The target is a DUF721 domain-containing protein from Porphyromonas, and the sequence used here may be just one domain of it. The site in question is a mostly helical surface where acidic side chains surround exposed leucines.

Target sequence: MKRRYTSDKIDKVLQDATEEVSLLSAVKRYSDVYEAWLLSPLSQGLTESVEISFEGDDTILIICKSSVVWHRLNLSKESLRELFDETMREHGIKKIELKRV

The starting binder is a nanobody (VHH) of 126 residues: QVQLVESGGGLVQAGDSLRLSCAASGRTNSRTVYGWFRQALGKEREFVAVISVRSGLTYYTDSVKGRFTISRDNAKNTVYLQMNSLKPEDTAVYYCARGTISERSNFPNPDDVDYWGQGTQVTVSS

Structure prediction before any mutation:
């Protein structure tokens, strides 16, 4: 009688490979978005006041550590979308959200 | 030893295209960026465009978006600036530049550039 675990073993190998690809993709996404931030003039003087994160698969979260920084970036929303435009298209990101701590 | 040698400048008419080249030497790493700045007579040197060696990511100053394209040939370590729909306002000396991505520097600021080329003149007549 042939064991059913042949299919289960194949499934585990595929799951492990999928998880590794997903991790590498998340690291690349973060690296690309953070690099785009650092290359723009908007990041000058703000490195310690802003944290870049993600919500789900489609949203960049810009976490502002003060109300002054939040307001400054809120007035610059068009510039934020423009600086991330290329990385958003590459990674399937749809939205940018500003969040206050 | 890093050296940057620009070429491809010249006199053209408004609406023309021109491609600048920058032959770069020296080793690069994952934080290396290349870019172009320009300086019109009597004005400060200003940022035009940047490209990342690691990702190929680009960024442009507003006045050239949609008209200029920065690119890099990885094998030749040559950086290009394709300039389309040129305007008299684009008249300047164009400088190739190299910098490093870091949290303490901002490449669009010319004070944070590590190496400069000697420049190539672009003149756009009306």
């Amino acid at each position: 009688m042939k064991r059913r675990y042949t299919s289960d073993k194949i499934d585990k190998v595929l799951q492990d490979a999928t998880e590794e690809v997903s991790l590498l993709s998340a690291v690349k996404r973060y690296s690309d978005v953070y690099e785009a931030w650092l290359l723009s003039p908007l990041s000058q003087g703000l490195t310690e006041s802003v944290e870049i994160s993600f919500e789900g698969d489609d949203t960049i979260l810009i976490i502002c550590k003060s109300s002054v920084v939040w307001h400054r970036l809120n007035l610059s929303k068009e510039s934020l979308r423009e600086l991330f435009d290329e990385t958003m298209r590459e990674h399937g990101i749809k939205k940018i959200e500003l969040k206050r701590v | 030893q890093v050296q940057l040698v620009e070429s491809g400048g010249g006199l053209v008419q408004a609406g023309d295209s021109l491609r600048l080249s920058c032959a770069a030497s020296g080793r690069t790493n994952s934080r290396t960026v290349y870019g172009w700045f320009r300086q019109a007579l009597g004005k400060e040197r200003e940022f035009v465009a940047v490209i990342s060696v690691r990702s190929g990511l680009t960024y442009y100053t507003d006045s050239v978006k949609g008209r200029f394209t920065i690119s890099r040939d990885n094998a030749k370590n040559t950086v290009y600036l394709q300039m389309n729909s040129l305007k008299p306002e684009d008249t300047a000396v164009y400088y190739c530049a190299r910098g490093t991505i870091s949290e303490r520097s901002n490449f669009p600021n010319p004070d944070d550039v590590d190496y400069w080329g000697q420049g190539t003149q672009v003149t756009v007549s009306s």

Numbering runs sequentially along each chain, not by an antibody scheme, and all mutations are in the binder. At the outset, its CDR2 loop faces target Asp32, Glu35 and Glu86, while CDR3 lies over target Tyr34, Leu38 and Leu39. Each step alters the working design, meaning the best one so far, and is compared with it. All structures and outcomes here are computed predictions, not experimental measurements.

## Step 1: Tyr59Ser

Q: Is the Tyr59Ser variant predicted to be a weaker or stronger partner for the target?

A: Apparently neither. Tyrosine rests against target Ser40, Pro41 and Leu83, whereas serine touches target Leu39 and hydrogen-bonds to its backbone. Binder Phe47 picks up target Pro41, which may help offset the missing ring. The working design keeps Tyr59.

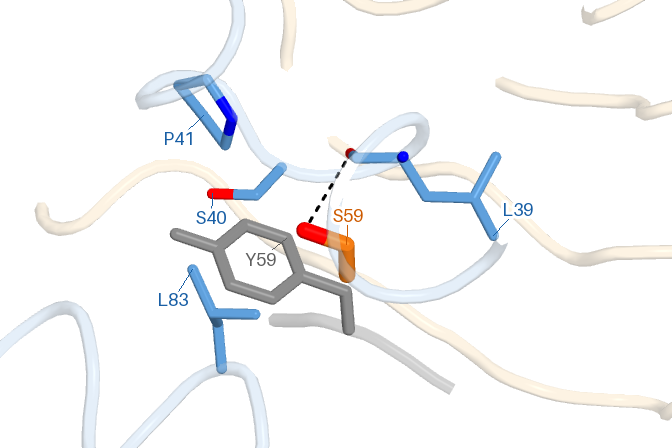
Tyr59Ser, with the old side chain gray, the new one orange, and target Leu39, Ser40, Pro41 and Leu83 blue. Dashes in these pictures mark polar contacts in a single prediction; a bond that most other predictions lack is treated as absent in the text.

## Step 2: Ser55Gly/Gly56Thr

Q: True or false: the Ser55Gly/Gly56Thr variant is predicted to bind less tightly than the working design.

A: True, by a wide margin. Glycine lacks the hydroxyl that Ser55 offers target Glu35, and threonine adds bulk where Gly56 grazes target Glu86. No reliable bound structure emerges, and either mutation could be responsible.

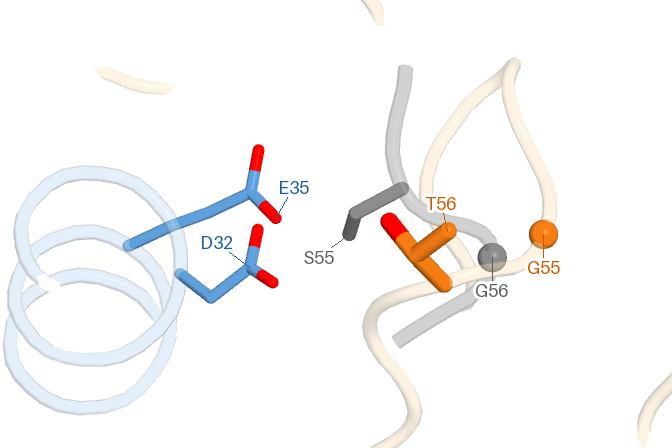
Ser55Gly/Gly56Thr laid onto the earlier pose, near target Asp32 and Glu35.

## Step 3: Glu103Arg/Pro108Gln

Q: Is modelled complex formation favoured or disfavoured by Glu103Arg/Pro108Gln?

A: Disfavoured. Glu103 hydrogen-bonds to target Tyr34 and, through its backbone, Thr47, and lies against both and Leu38. Arginine keeps only the packing against Thr47. Gln108 trades proline's packing on target Leu39 for a hydrogen bond to its backbone and contact with Pro41. Even a new salt bridge from binder Arg104 to target Glu48 seems insufficient compensation.

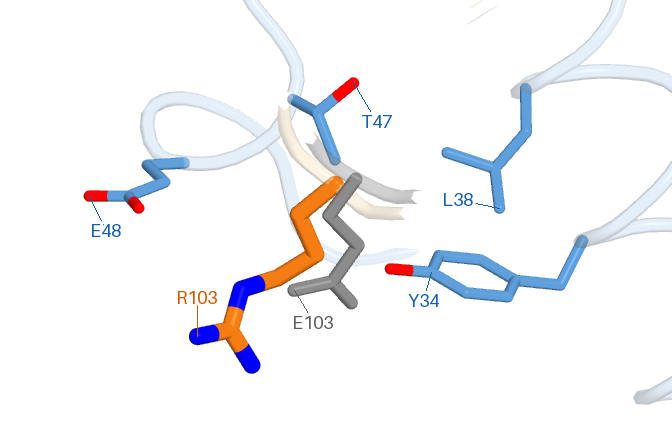
Glu103Arg beside target Tyr34, Leu38, Thr47 and Glu48.

## Step 4: Arg54Glu/Leu57Thr

Q: Does Arg54Glu/Leu57Thr confer improved recognition of the target?

A: No, predicted recognition worsens greatly, leaving no dependable pose. Arg54 forms salt bridges with target Asp32 and Glu35, which would probably repel a glutamate. Leu57, lying against target Ala36, Glu86 and Thr87, is replaced too, so the effects cannot be separated.

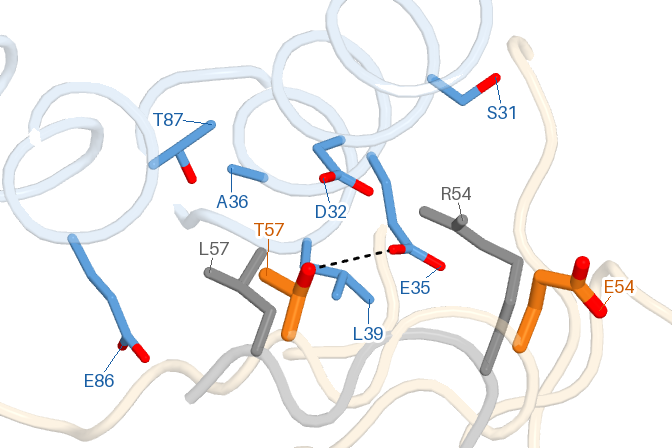
Arg54Glu/Leu57Thr with target Asp32, Glu35, Ala36, Glu86 and Thr87.

## Step 5: Arg54Lys

Q: Tell me if Arg54Lys compromises predicted binding.

A: Yes, severely, and the binder can no longer be placed with confidence. Lysine preserves the positive charge, so charge alone seems inadequate. Arginine's broad guanidinium group is probably what lets one residue engage both target Asp32 and Glu35.

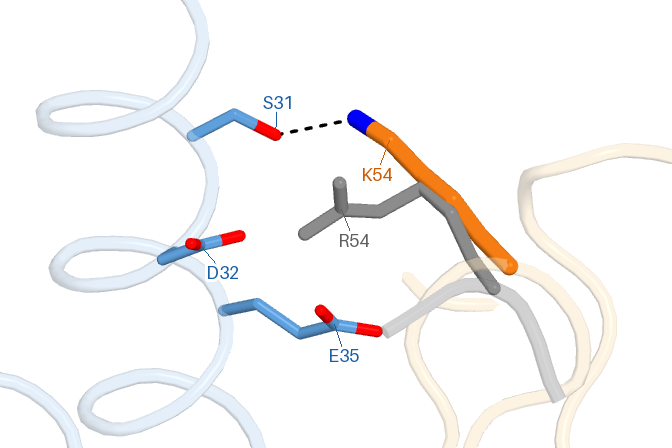
Arg54Lys beside target Ser31, Asp32 and Glu35.

## Step 6: Ser52Lys/Asn106Leu

Q: Is the Ser52Lys/Asn106Leu variant modelled as a weaker or stronger partner?

A: Much weaker, it appears, with no trustworthy pose. Ser52 hydrogen-bonds to target Glu35, and Asn106 to target Ser43 and the backbone of Leu38 and Ser40. Leucine's side chain cannot make such bonds, and lysine may be too long for serine's place.

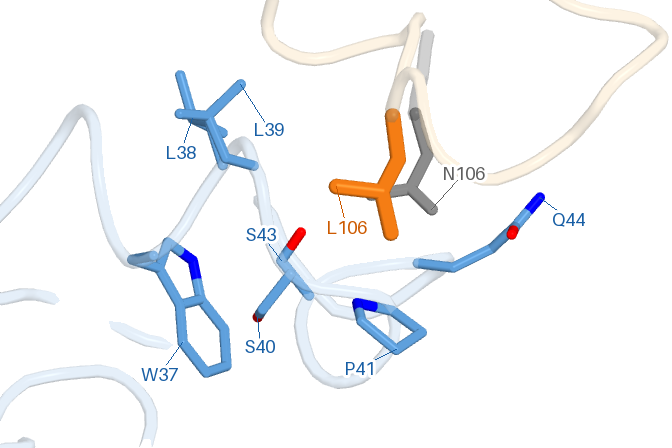
Asn106Leu laid onto the earlier pose, near target Leu38, Ser40, Ser43 and Gln44.

## Step 7: Ile101Phe

Q: True or false: the Ile101Phe variant is expected to bind less tightly than the working design.

A: True, far less tightly. Both side chains touch target Glu35, Leu38 and Leu39, so those contacts do not explain the drop. The larger ring may fit poorly and disturb its surroundings, as binder Leu57 and Glu103 each lose some packing.

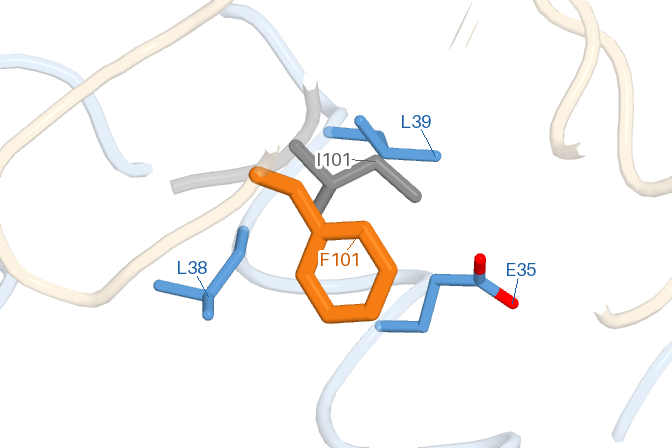
Ile101Phe against target Glu35, Leu38 and Leu39.

## Step 8: Ser52His/Glu103Leu

Q: Is complex formation favoured or disfavoured by Ser52His/Glu103Leu?

A: Strongly disfavoured in the prediction, which gives no convincing bound arrangement. Histidine puts a ring where a small hydroxyl meets target Glu35, and leucine cannot reproduce the hydrogen bond from Glu103 to target Tyr34. Either change could matter.

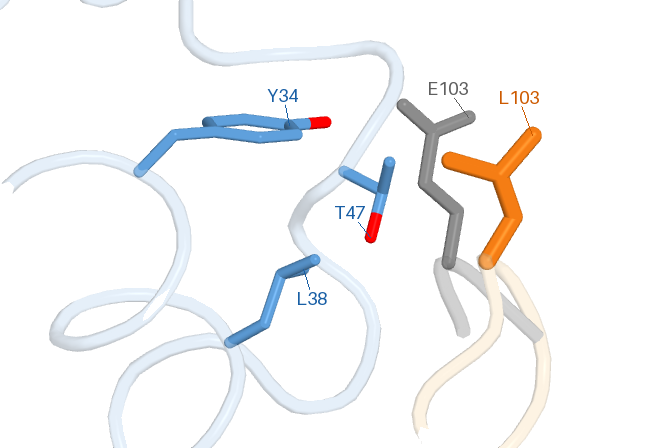
Glu103Leu laid onto the earlier pose, beside target Tyr34, Leu38 and Thr47.

## Step 9: Thr58Ile/Ser102Leu

Q: Does Thr58Ile/Ser102Leu improve predicted recognition?

A: No, it worsens sharply. Isoleucine gives up the hydrogen bond from Thr58 to target Glu86, while residue 102 only brushes target Leu38 before and after. Binder Tyr59 also shifts from target Pro41 toward Leu39. These modest changes do not clearly explain so large a loss.

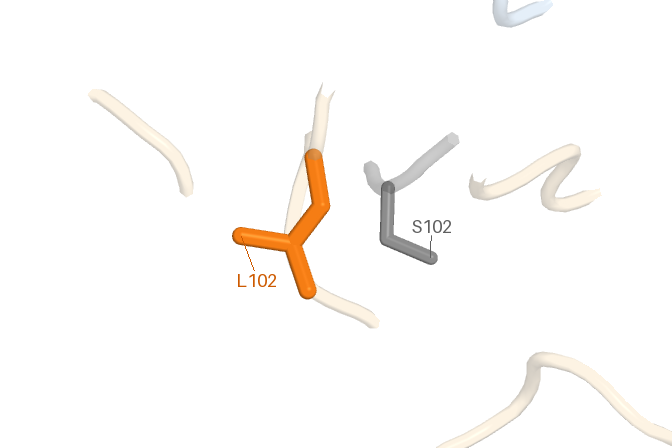
Ser102Leu, with no target residue near enough to be drawn.

## Step 10: Pro108Trp

Q: Tell me if Pro108Trp compromises binding.

A: It doesn't; it strengthens predicted binding. Proline touches target Leu39, whereas tryptophan spreads across target Ser40, Pro41 and Gln44. Its broad indole probably buries enough surface to outweigh the hydrogen bonds that binder Asn106 loses to the target backbone. Pro108Trp is carried into the working design.

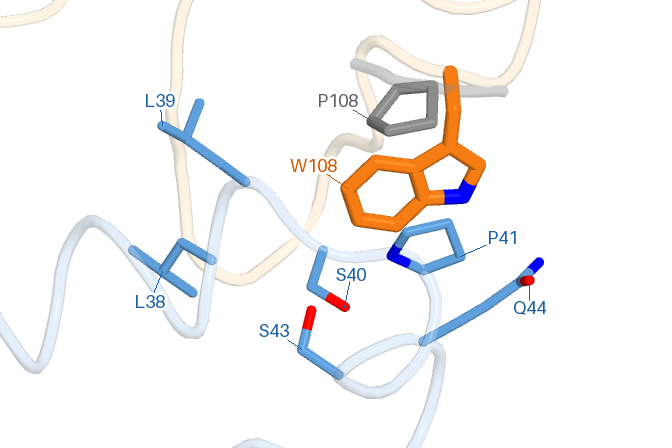
Pro108Trp with target Leu39, Ser40, Pro41 and Gln44.

## Step 11: Trp108Tyr/Pro110Glu

Q: Is the Trp108Tyr/Pro110Glu variant computed to be a weaker or stronger partner?

A: Weaker, it appears. Tyrosine reaches the same target residues as tryptophan, plus Leu39, but binder Ile101 loses touch with target Leu38. Residue 110 makes no lasting contact in either form. The smaller ring or the loss of proline's rigidity could be the cause.

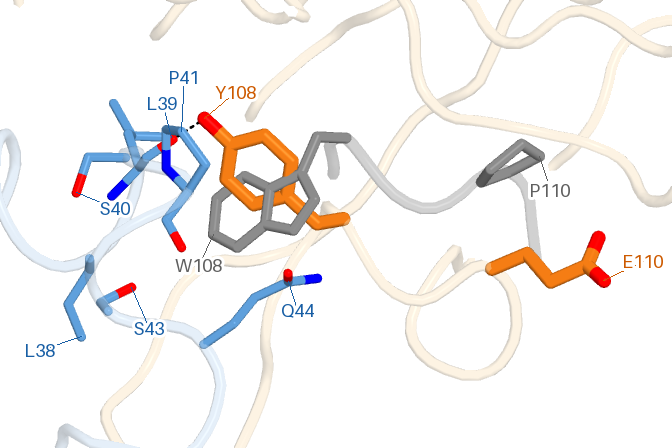
Trp108Tyr/Pro110Glu with target Leu39, Ser40, Pro41 and Gln44.

## Step 12: Arg54Thr/Glu103Thr

Q: True or false: the Arg54Thr/Glu103Thr variant is predicted to bind less tightly than the working design.

A: True, and the gap is large. Thr54 has no stable target contact, so the salt bridges to target Asp32 and Glu35 vanish. Thr103 still touches target Tyr34 and Thr47 but lacks the hydrogen bond to Tyr34. Given step 5, losing the arginine may be enough by itself.

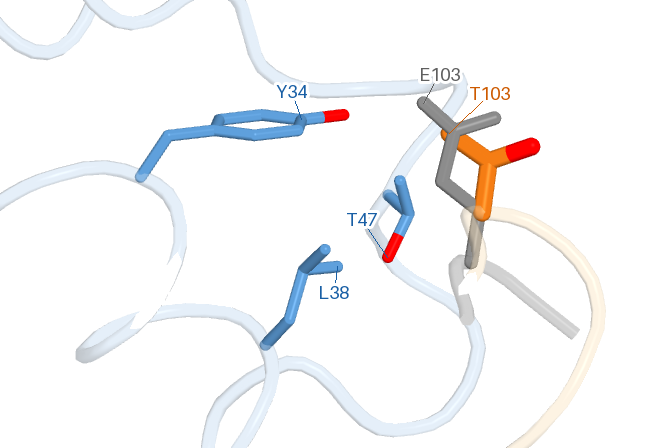
Glu103Thr beside target Tyr34, Leu38 and Thr47.

## Step 13: Gly56Leu

Q: Is modelled complex formation favoured or disfavoured by Gly56Leu?

A: Disfavoured. Glycine only skims target Glu86 and leucine finds no steady partner, so the contacts say little. Glycine may permit a CDR2 backbone shape that other residues adopt less easily.

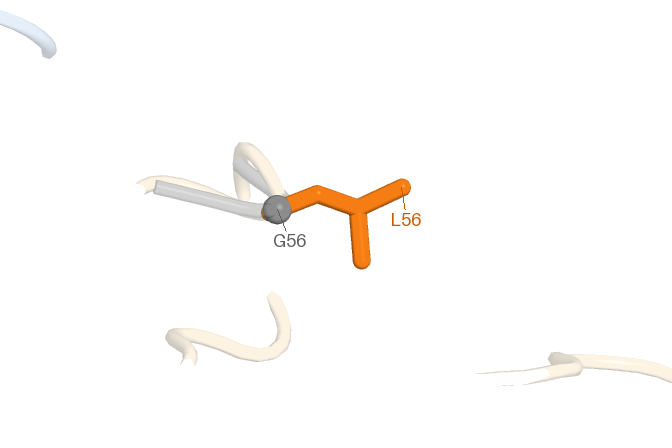
Gly56Leu, with no target residue close enough to appear.

## Step 14: Arg54Lys/Trp108Ala

Q: Does Arg54Lys/Trp108Ala confer improved recognition?

A: No, predicted recognition is far poorer. Lys54 hydrogen-bonds to target Ser31 but forms neither of arginine's salt bridges, supporting the inference from step 5. Ala108 retains target Pro41 and loses Ser40 and Gln44, so both loops give up contacts.

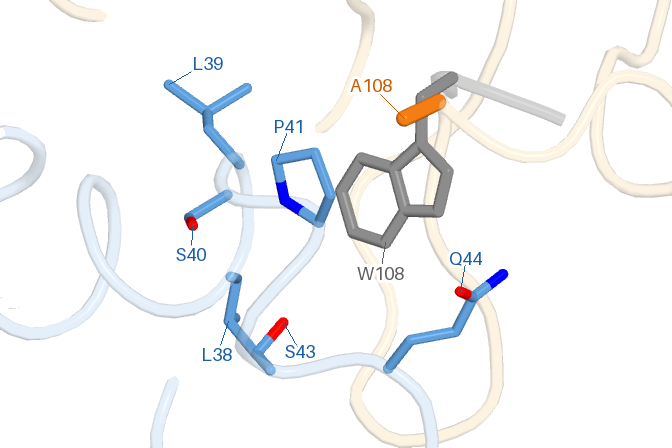
Trp108Ala near target Ser40, Pro41 and Gln44.

## Step 15: Arg104Leu/Trp108Tyr

Q: Tell me if Arg104Leu/Trp108Tyr compromises binding.

A: Yes, modelled binding is compromised. Neither residue at 104 engages the target consistently. Tyr108 keeps target Ser40 and Pro41 and hydrogen-bonds to the Leu39 backbone, but loses Gln44. With step 11, this suggests a preference for tryptophan, although tyrosine is not tested alone.

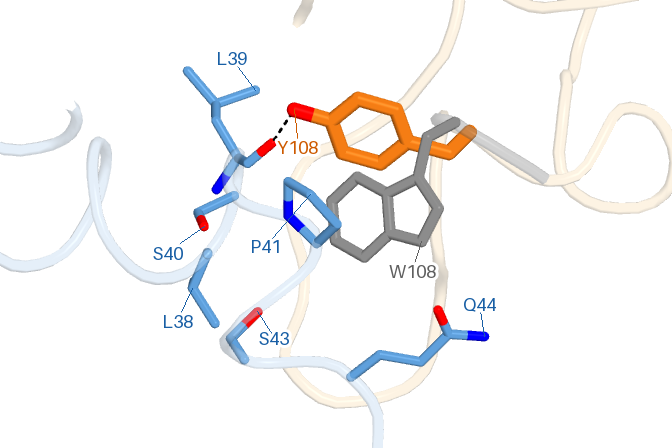
Trp108Tyr with target Leu39, Ser40, Pro41 and Gln44.

## Step 16: Gly56Lys/Leu57Arg

Q: Is the Gly56Lys/Leu57Arg variant expected to be a weaker or stronger partner?

A: Weaker, it appears. Arg57 exchanges leucine's packing against target Asp32, Ala36, Glu86 and Thr87 for contact with Leu39 and salt bridges to Glu35 and Glu90. Lys56 finds no regular partner. The charges suit this acidic surface, but replacing Gly56, costly in step 13, may mask any benefit.

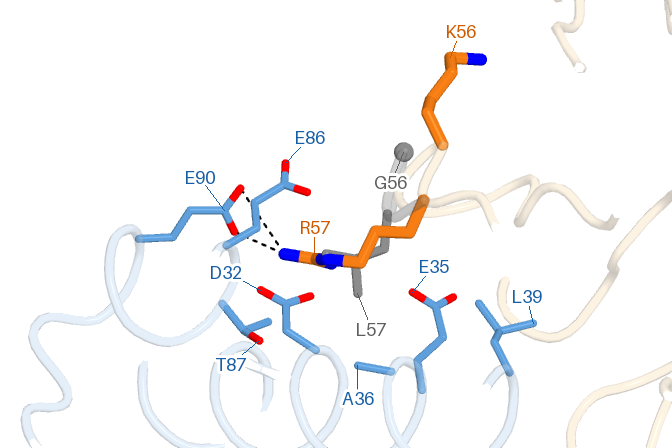
Gly56Lys/Leu57Arg with target Glu35, Leu39, Glu86 and Glu90.

## Step 17: Leu57Asn/Ile101Val

Q: True or false: the Leu57Asn/Ile101Val variant binds less tightly than the working design.

A: False; it is predicted to bind more tightly. Asn57 replaces leucine's packing with hydrogen bonds to target Glu35 and the Asp32 backbone. The smaller Val101 keeps isoleucine's contacts with target Glu35, Leu38 and Leu39. The gain could come from polar bonding, an easier fit or both, and the pair joins the working design.

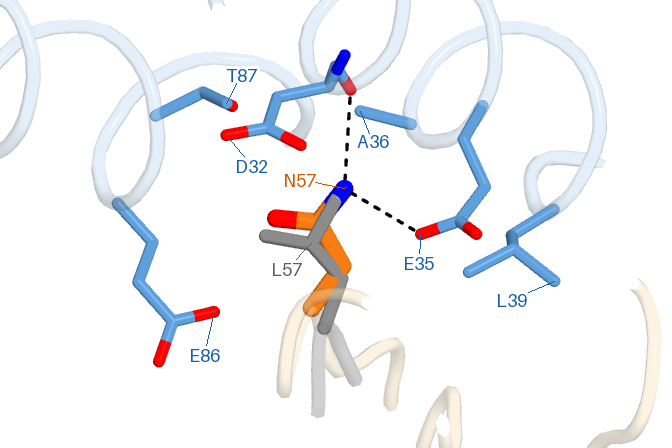
Leu57Asn among target Asp32, Glu35, Ala36, Glu86 and Thr87.

## Step 18: Asn57Tyr/Thr58Val

Q: Is predicted complex formation favoured or disfavoured by Asn57Tyr/Thr58Val?

A: Favoured. Tyr57 drops asparagine's hydrogen bonds, settles against target Ala36 and Leu39, and hydrogen-bonds to the Leu83 backbone. Val58 loses threonine's bond to target Glu86 and scarcely reaches it. Covering the nonpolar patch with a ring plausibly repays these losses, though neither mutation is isolated. Both are carried forward.

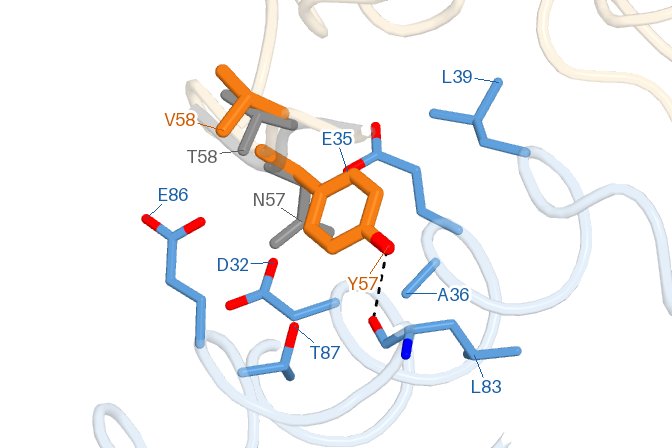
Asn57Tyr/Thr58Val with target Ala36, Leu39, Leu83 and Glu86.

## Step 19: Ser55Arg/Val101Thr

Q: Does Ser55Arg/Val101Thr confer improved recognition?

A: No, computed recognition falls steeply. In place of serine's compact bond to target Glu35, Arg55 lies against that residue, bonds to it through the backbone and forms salt bridges with target Asp32 and Glu90, but approaches the like-charged Lys28. Thr101 keeps only target Leu38, and binder Tyr57 loses target Leu39 and Leu83. Crowding, repulsion and a polar group against the leucines may all contribute. The working design is unchanged.

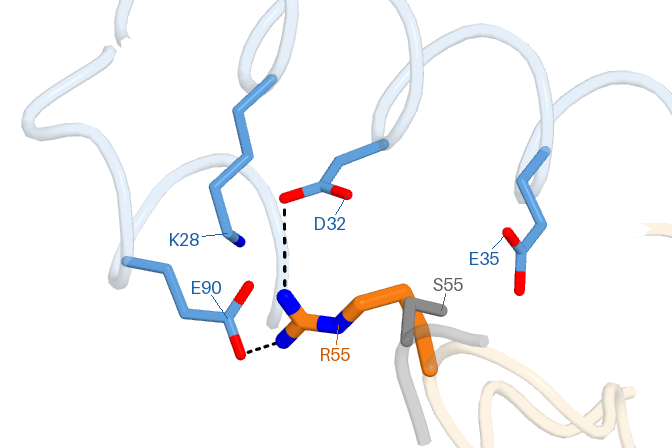
Ser55Arg near target Lys28, Asp32, Glu35 and Glu90.

## What the target wants

The best design is that of step 18, carrying Leu57Tyr/Thr58Val/Ile101Val/Pro108Trp. It is predicted to bind far better than the start, with a confidently modelled interface.

Final sequence: QVQLVESGGGLVQAGDSLRLSCAASGRTNSRTVYGWFRQALGKEREFVAVISVRSGYVYYTDSVKGRFTISRDNAKNTVYLQMNSLKPEDTAVYYCARGTVSERSNFWNPDDVDYWGQGTQVTVSS

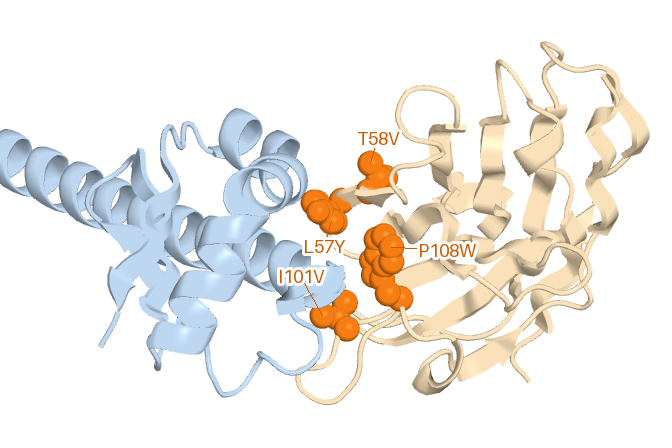
The final complex, with the target pale blue, the binder pale orange and side chains that differ from the start as orange spheres.

At the acidic patch of target Asp32 and Glu35, the predictions favour arginine at binder position 54, supported by small hydrogen-bonding serines at 52 and 55 and glycine at 56. Around target Ala36, Leu38 and Leu39, they favour tyrosine at 57, tested together with Val58, and a compact aliphatic residue at 101. Tryptophan at 108 covers target Ser40 and Pro41 and is the only gain traced to a single mutation. Binder Glu103 and Asn106 supply hydrogen bonds around target Tyr34 and Ser43 and seem worth keeping, though neither is changed alone. Binder position 59 is more forgiving, accepting serine.

The predictions argue against replacing Arg54, even with lysine, putting a large ring at 101 or adding bulk at 56. Extra positive charge is no shortcut either: every variant that adds it fares worse, even when new salt bridges form. This acidic target appears to reward side chains whose shape and hydrogen bonding fit the particular spot they occupy.